Minibinder variants against a Methylobacterium PIN domain protein

The target is a PIN domain-containing protein from Methylobacterium.

Target sequence: MIGIDTNVLLRYALDDDTGQSPRAETLLESQDRSAEPAFVNLVVLIEFVWTLTRQDGFRKADVIAMLDALLASRVIMLADRSAVAAAVEAWRTGKAGFQDYLIGCLNQERGLRTTFTFDAVAAKHPSFSPMPA

Starting binder sequence: SPLADLLVEALVDEIEELVEAAGGDPDALPKIRGTIIQRIFRLRIKYGADEEERIALKEVAERVKARMEEIFEEVEEAAAQ

The two are predicted to dock like this:
Amino acid sequence: MIGIDTNVLLRYALDDDTGQSPRAETLLESQDRSAEPAFVNLVVLIEFVWTLTRQDGFRKADVIAMLDALLASRVIMLADRSAVAAAVEAWRTGKAGFQDYLIGCLNQERGLRTTFTFDAVAAKHPSFSPMPA
Amino acid sequence: SPLADLLVEALVDEIEELVEAAGGDPDALPKIRGTIIQRIFRLRIKYGADEEERIALKEVAERVKARMEEIFEEVEEAAAQ
Repeated sequence: MIGIDTNVLLRYALDDDTGQSPRAETLLESQDRSAEPAFVNLVVLIEFVWTLTRQDGFRKADVIAMLDALLASRVIMLADRSAVAAAVEAWRTGKAGFQDYLIGCLNQERGLRTTFTFDAVAAKHPSFSPMPA
Repeated sequence: SPLADLLVEALVDEIEELVEAAGGDPDALPKIRGTIIQRIFRLRIKYGADEEERIALKEVAERVKARMEEIFEEVEEAAAQ
């Protein structure tokens, strides 16, 4: 099993570089022939989402649709898939950042009682509690 | 291929519909591009396992991108006049 970094995932997803995007496509599609998907860790996933949400052409709904596709992919395996899926569901209707929901969902899956936050928007999600006074 | 032709036609029709819905406003073009990139990404993820489908989808992506940029140039030229 191989891993990929954020730039490889971006070149594949955006198909925006005539030199690098075909190479990313070839690498990722060769993994299906081996019956082993390429691994995307949480650092890569967070950076991928952050990069897409900063671009002026991607709405939140478009980034969510791409995450739904990654979760269903046969060529990519996401780290902590169950926590990621829960974070995507929370982000679908929530107003905090994707990374906030991911922190809360990861900690919840680890069995933590709660995650404290100064972010009032994130605190609306059951995995968080507002900081004590 | 005949399937690739149908997919290209459908995606190009969607581009034209989105441009028309935006009233031909050049400020809408980045978001339209993002929507089309997202559509193609989902197709490549879903069908990327089959070599024949992968080749067909590469053709679709190239043709849609070329046609999309032509449409966008026309929108920007019209707005500049």

Every structure here, and every gain, loss or neutral effect, is computed rather than measured.

The starting binder is our first template, and the first design mutates its helix 2. Due to F41→W, the predicted interaction is undermined. The phenylalanine sits among the target's Y12, A13, M66, A69 and L70, a largely hydrophobic pocket. The tryptophan variant cannot be placed reliably, so we can only infer that the larger ring fits poorly.

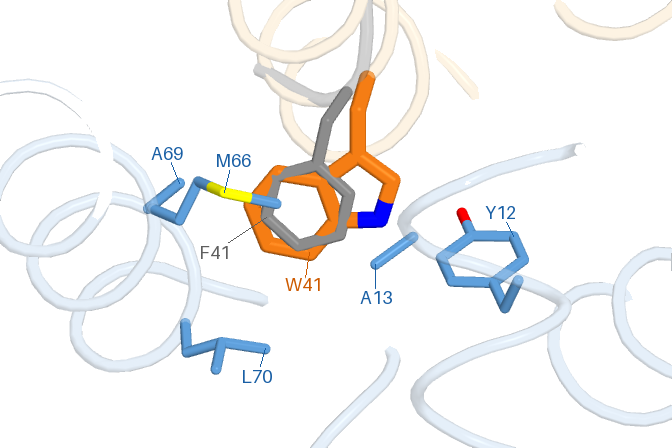
F41→W overlaid on the template's pose, with the old side chain gray, the new one orange, and target residues Y12, A13, M66, A69 and L70 blue. Here and below, any dashes link polar atoms that lie close in one sampled model; a bond that most other predictions lack is treated as absent in the text.

The model suggests that F41→V leaves affinity for the target lower than before. Again there is no dependable pose. Valine is hydrophobic but much shorter than phenylalanine, and probably cannot reach across the same pocket. F41 stays.

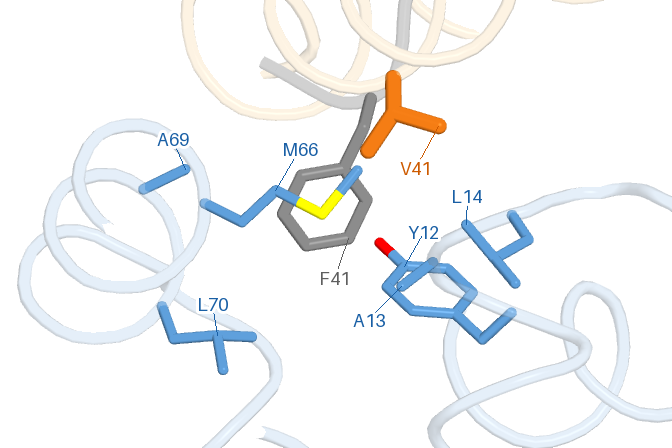
F41→V with target residues Y12, A13, L14, M66, A69 and L70.

On helix 3, the predicted outcome of R54→Q is a less stable complex. The arginine lies against the target's E29 but also near its R33, a like charge. Glutamine would remove that repulsion, yet its binding geometry is uncertain, and it seems the arginine contributes more than it costs. The template keeps R54.

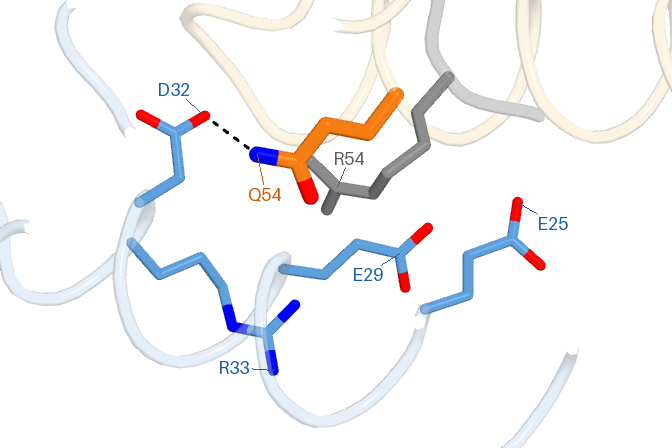
R54→Q with target residues E25, E29, D32 and R33.

Due to I45→V, near the end of helix 2, the modelled interaction is reinforced. Isoleucine rests on the target's Y12, A69 and S73, whereas valine leaves Y12 and meets A69, A72 and S73. Elsewhere, binder T35 gains a hydrogen bond to target D62 and binder A49 settles against target R74, while binder R44 comes off Y12. One methyl group fewer may let the helix seat more comfortably. This design becomes the template.

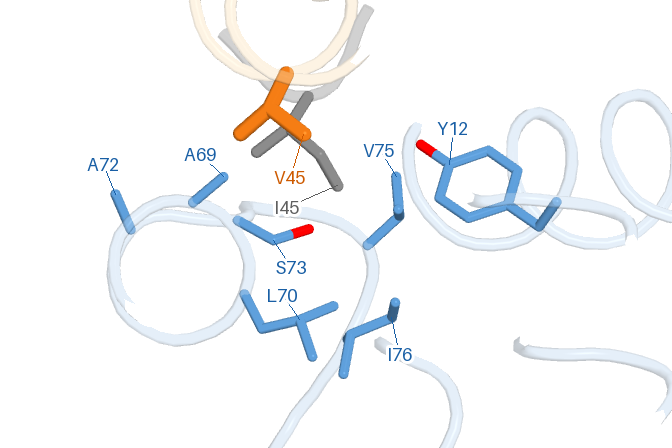
I45→V with target residues Y12, A69, L70, A72, S73, V75 and I76.

The model suggests that R44→F on helix 2, together with K65→E on helix 3, leaves affinity far lower than before. R44 only grazes the target's D15 and E25, but K65 forms a salt bridge with D15 and a hydrogen bond to its backbone. No trustworthy pose emerges for the pair. Removing positive charges and adding a carboxylate beside this acidic patch is a plausible cause, though neither mutation can be blamed alone. Both are dropped.

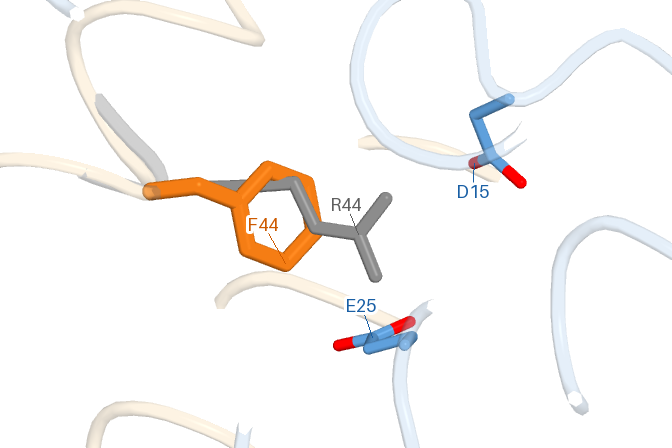
R44→F overlaid on the template's pose, with target residues D15 and E25.

For E16→R on helix 1 with Q38→N on helix 2, the computed outcome is a greatly destabilized complex. E16 has no lasting contact with the target, while Q38 hydrogen-bonds to target D62 and lies against D62, A65 and M66. That makes position 38 the easier suspect, but the variant has no reliable placement, and the charge reversal could matter too. Neither is kept.

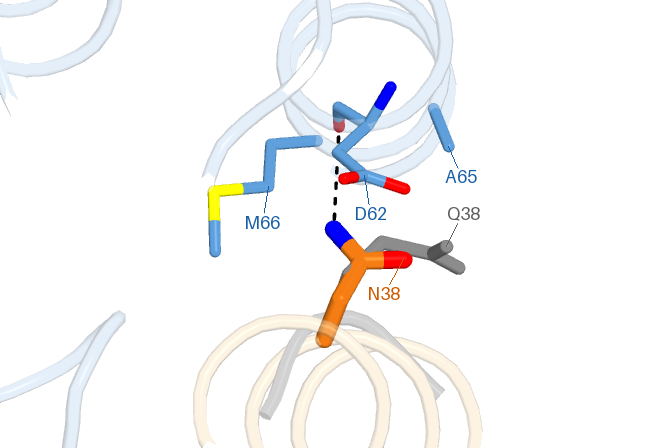
Q38→N with target residues D62, A65 and M66.

Due to R42→S, on helix 2, the predicted interaction is greatly reinforced. Arginine leans on the target's A65, whereas serine just brushes A65, M66 and A69. Binder V45 exchanges its packing against target S73 for a backbone hydrogen bond, while binder T35 loses its bond to target D62 and binder F41 leaves target A69. These contacts hardly explain so large a gain; perhaps a long, charged side chain is a burden over this nonpolar surface. S42 joins the template.

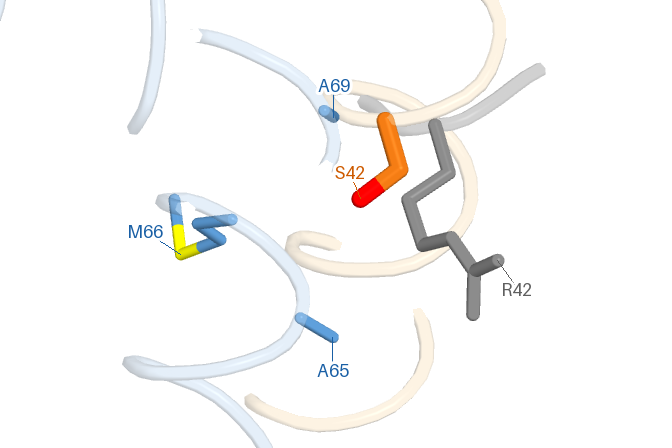
R42→S with target residues A65, M66 and A69.

The model suggests that P30→S, early in helix 2, leaves affinity about where it was. Proline skims the target's loop at G57, and serine is just as loosely associated with D56 and G57. The hydrogen bond from binder T35 to target D62 returns without clear benefit, and the template is unchanged.

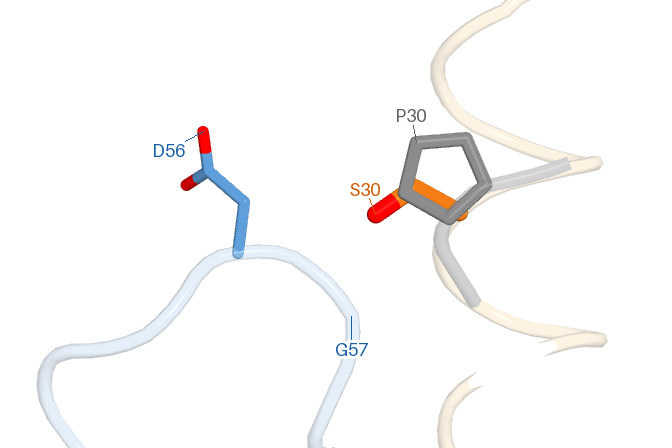
P30→S with target residues D56 and G57.

When P30→S is paired with T35→N, further along helix 2, the predicted outcome is a more stable complex. In the template, T35 only glances off the target's G57, R59 and D62. Now N35 hydrogen-bonds to D62, and S30 bonds to the backbone of G57, which proline merely approached. Since S30 alone is neutral, the gain appears to need N35, either by itself or in cooperation with the serine. Both are carried forward.

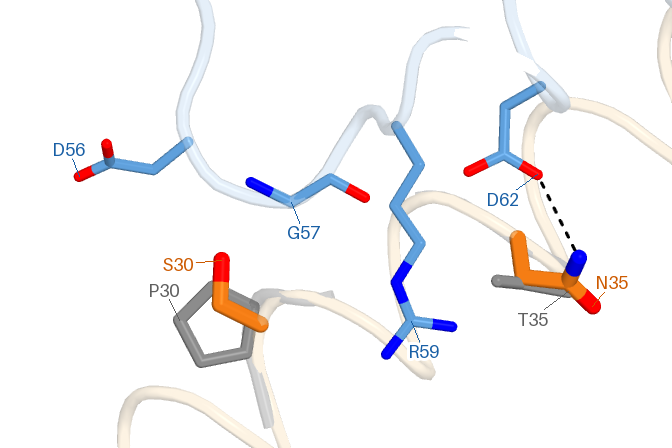
T35→N and P30→S with target residues D56, G57, R59 and D62.

Due to F41→Y, the computed interaction is severely undermined. The template's phenylalanine contacts target Y12, A13, M66 and L70, while the tyrosine variant finds no convincing pose. The only addition is a hydroxyl, which presumably lacks room or a polar partner in this pocket. F41 remains.

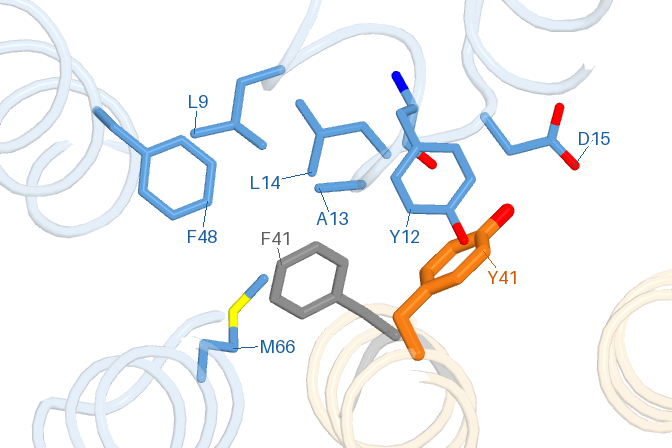
F41→Y overlaid on the template's pose, with target residues L9, Y12, A13, L14, D15, F48 and M66.

The model suggests that F41→N, combined with G48→N in the loop after helix 2, leaves affinity much lower than before. The first replaces the ring in the hydrophobic pocket with a small amide. The second replaces a glycine that scarcely meets target V75 but may help the loop turn. The resulting geometry is uncertain and the effects cannot be separated, so both are set aside.

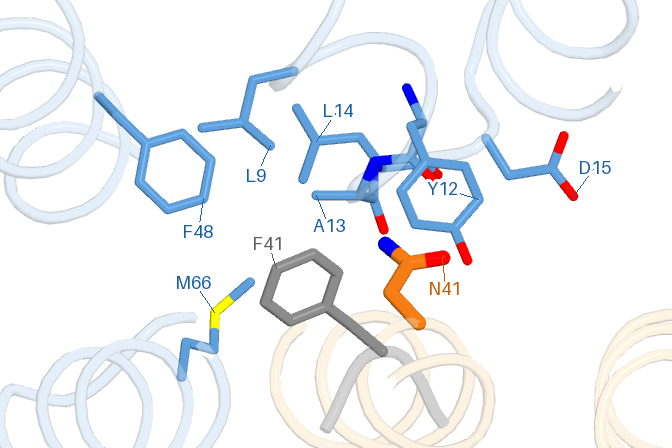
F41→N overlaid on the template's pose, with target residues L9, Y12, A13, L14, D15, F48 and M66.

The predicted outcome of Q38→A is a stabilized complex. Alanine gives up glutamine's hydrogen bond to target D62 and its contact with A65, but still packs against D62 and M66. Binder F41 now reaches target L9, and binder S42 hydrogen-bonds to the backbone of target A65. My reading is that a small side chain lets the helix settle closer, which outweighs the lost bond. This is the new template.

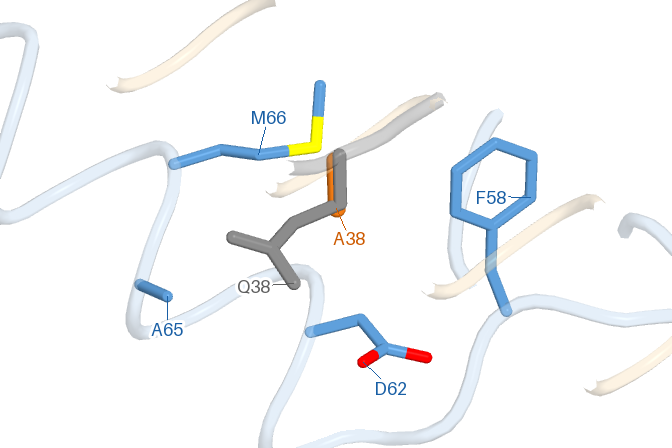
Q38→A with target residues F58, D62, A65 and M66.

Due to V45→I together with E51→L on helix 3, the modelled interaction is sharply weakened. Valine contacts target A69 and I76, while isoleucine contacts Y12, A69 and L70; both make the backbone bond to S73. L51 loses the glutamate's faint contact with target Q31. Binder A49 loses its bond to target S34, and binder R54 trades its bond to target E29 for a salt bridge with D32, close to the target's positive R33. The result agrees with the earlier preference for valine, although L51 may share the blame. Neither is retained.

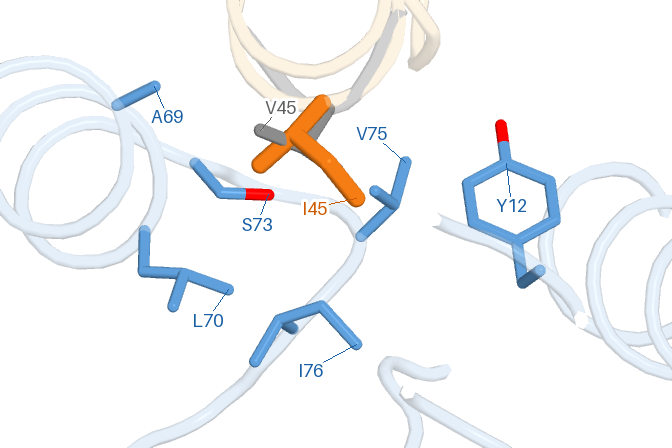
V45→I with target residues Y12, A69, L70, S73, V75 and I76.

The model suggests that R54→W leaves affinity far below the template's. Here the arginine hydrogen-bonds to the backbone of target E29 and lies along E29 and Q31, whereas tryptophan makes no persistent contact. Binder S42 and A49 also lose their bonds to target A65 and S34, and a new salt bridge from binder K58 to E29 does not compensate. A rigid ring seems a poor substitute for a long, flexible donor, and R54 stays.

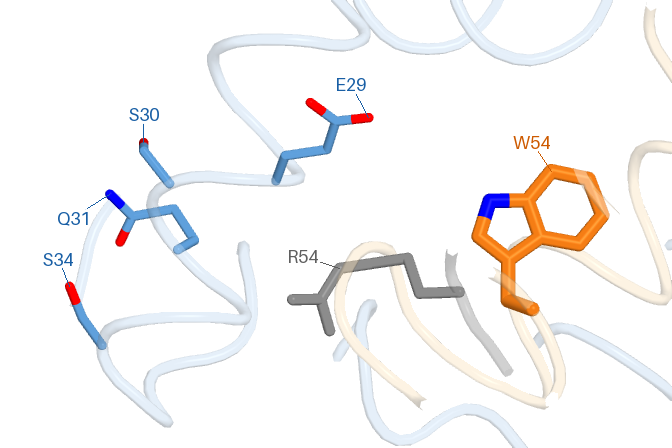
R54→W with target residues E29, S30, Q31 and S34.

For F41→D with R54→A, the expected outcome is a much less stable complex. In the template, F41 is surrounded by target L9, Y12, A13, F48, M66 and L70, and R54 holds on to target E29 and Q31. The variant adopts a different pose, in which neither new residue keeps contact with the target. Burying a carboxylate in that pocket should be costly, but its share cannot be separated from the loss of the arginine. The template stands.

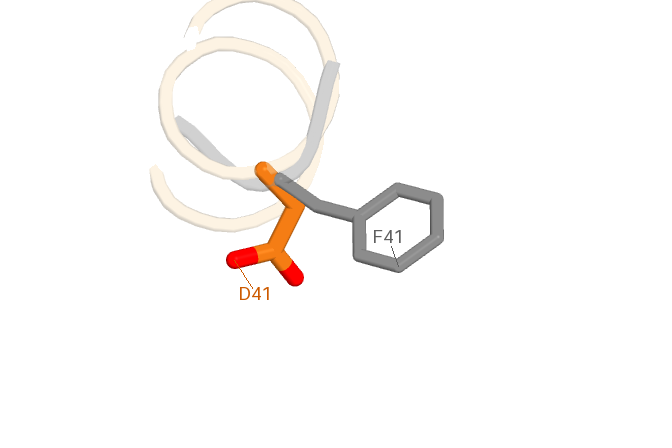
F41→D with the old binder overlaid on the new pose, and no target residue near enough to be drawn.

Due to R54→M, the predicted interaction is heavily undermined. Methionine still lies against target E29, but its side chain cannot donate arginine's hydrogen bond. Binder R44 moves from a salt bridge with E29 onto target Y12, and the bonds made by binder S42 and A49 disappear again. Length and flexibility are apparently not enough here, and the arginine is kept.

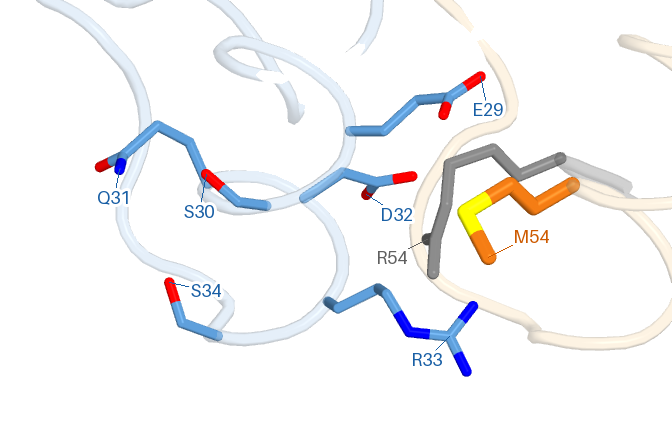
R54→M with target residues E29, S30, Q31, D32, R33 and S34.

The model suggests that G34→N on helix 2, with A49→L in the following loop, leaves affinity far lower than before. N34 adds a hydrogen bond to the backbone of target D56 and packs against F58, where glycine hardly made contact. L49, however, loses alanine's backbone bond to target S34 and its packing against R74, and only grazes D32. Binder S42, R44 and R54 lose polar contacts as well. Extra bulk at either site may disturb the seating, and both mutations are dropped.

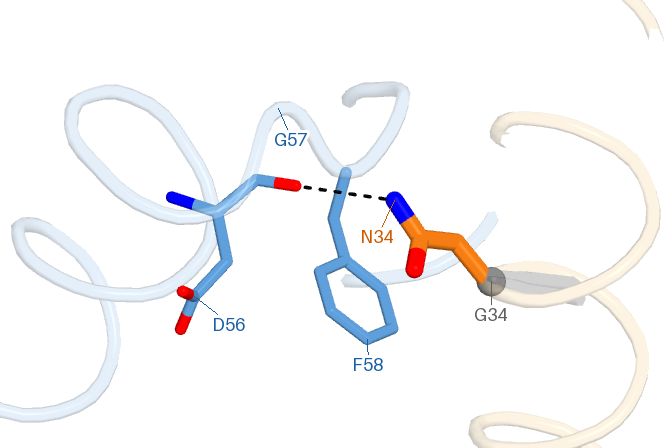
G34→N with target residues D56, G57 and F58.

The computed outcome of V45→H is a strongly destabilized complex. Where valine rests on target A69 and I76, histidine packs against Y12, A69 and S73 and hydrogen-bonds to Y12 and S73. Meanwhile binder F41 loses target L9 and F48, and binder S42 loses its bond to target A65. Like isoleucine, histidine reaches Y12, and it may prop the helix away from the pocket. V45 stays.

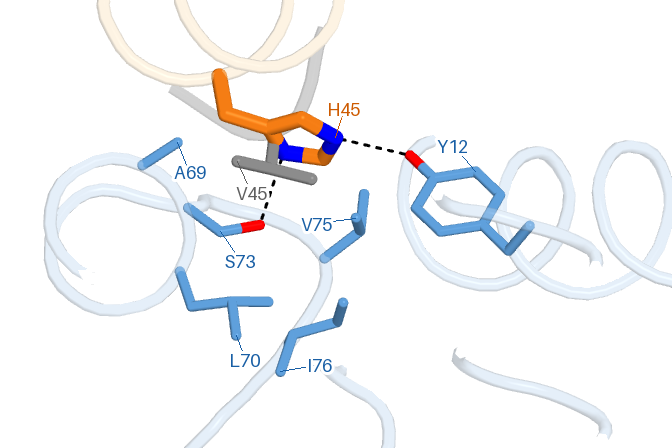
V45→H with target residues Y12, A69, L70, S73, V75 and I76.

The best design overall carries P30→S, T35→N, Q38→A, R42→S and I45→V. It is predicted to bind far better than the start, and its interface is modelled with confidence.

Final binder sequence: SPLADLLVEALVDEIEELVEAAGGDPDALSKIRGNIIARIFSLRVKYGADEEERIALKEVAERVKARMEEIFEEVEEAAAQ

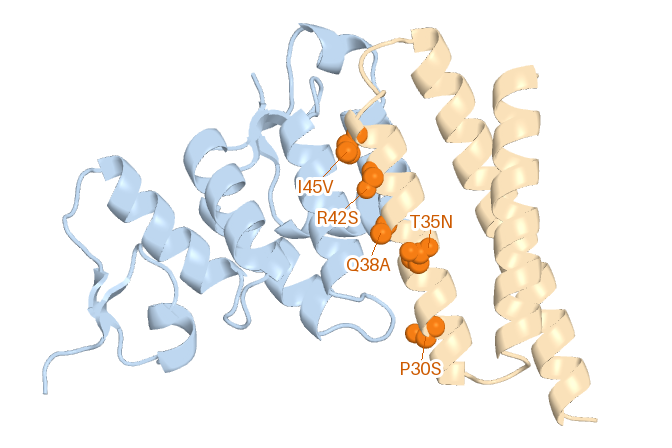
The whole final complex, with the target pale blue, the binder pale orange, and side chains that differ from the start as orange spheres.

Against this target, the predictions favor phenylalanine at binder position 41, in the pocket formed by target L9, Y12, A13, F48, M66 and L70, with binder I37 alongside on target L14 and F58. Around that ring they favor small side chains: alanine at 38, serine at 42 and valine at 45. The edges call for polar partners. Binder N35, introduced with S30, bonds to target D62; binder R54 bonds to the backbone of target E29; and the backbone of binder A49 bonds to target S34. The binder's R44, K58 and K65 supply positive charge to the target's acidic patch of D15, E25 and E29.

The predictions disfavor every replacement tried for F41 or R54, and the bulkier residues tried at 38, 42 and 45. On the weaker evidence of paired mutations, they also argue against stripping positive charge from 44 and 65 or enlarging 34 and 49. A new hydrogen bond counts for little in these models if it comes at the expense of the helix's fit.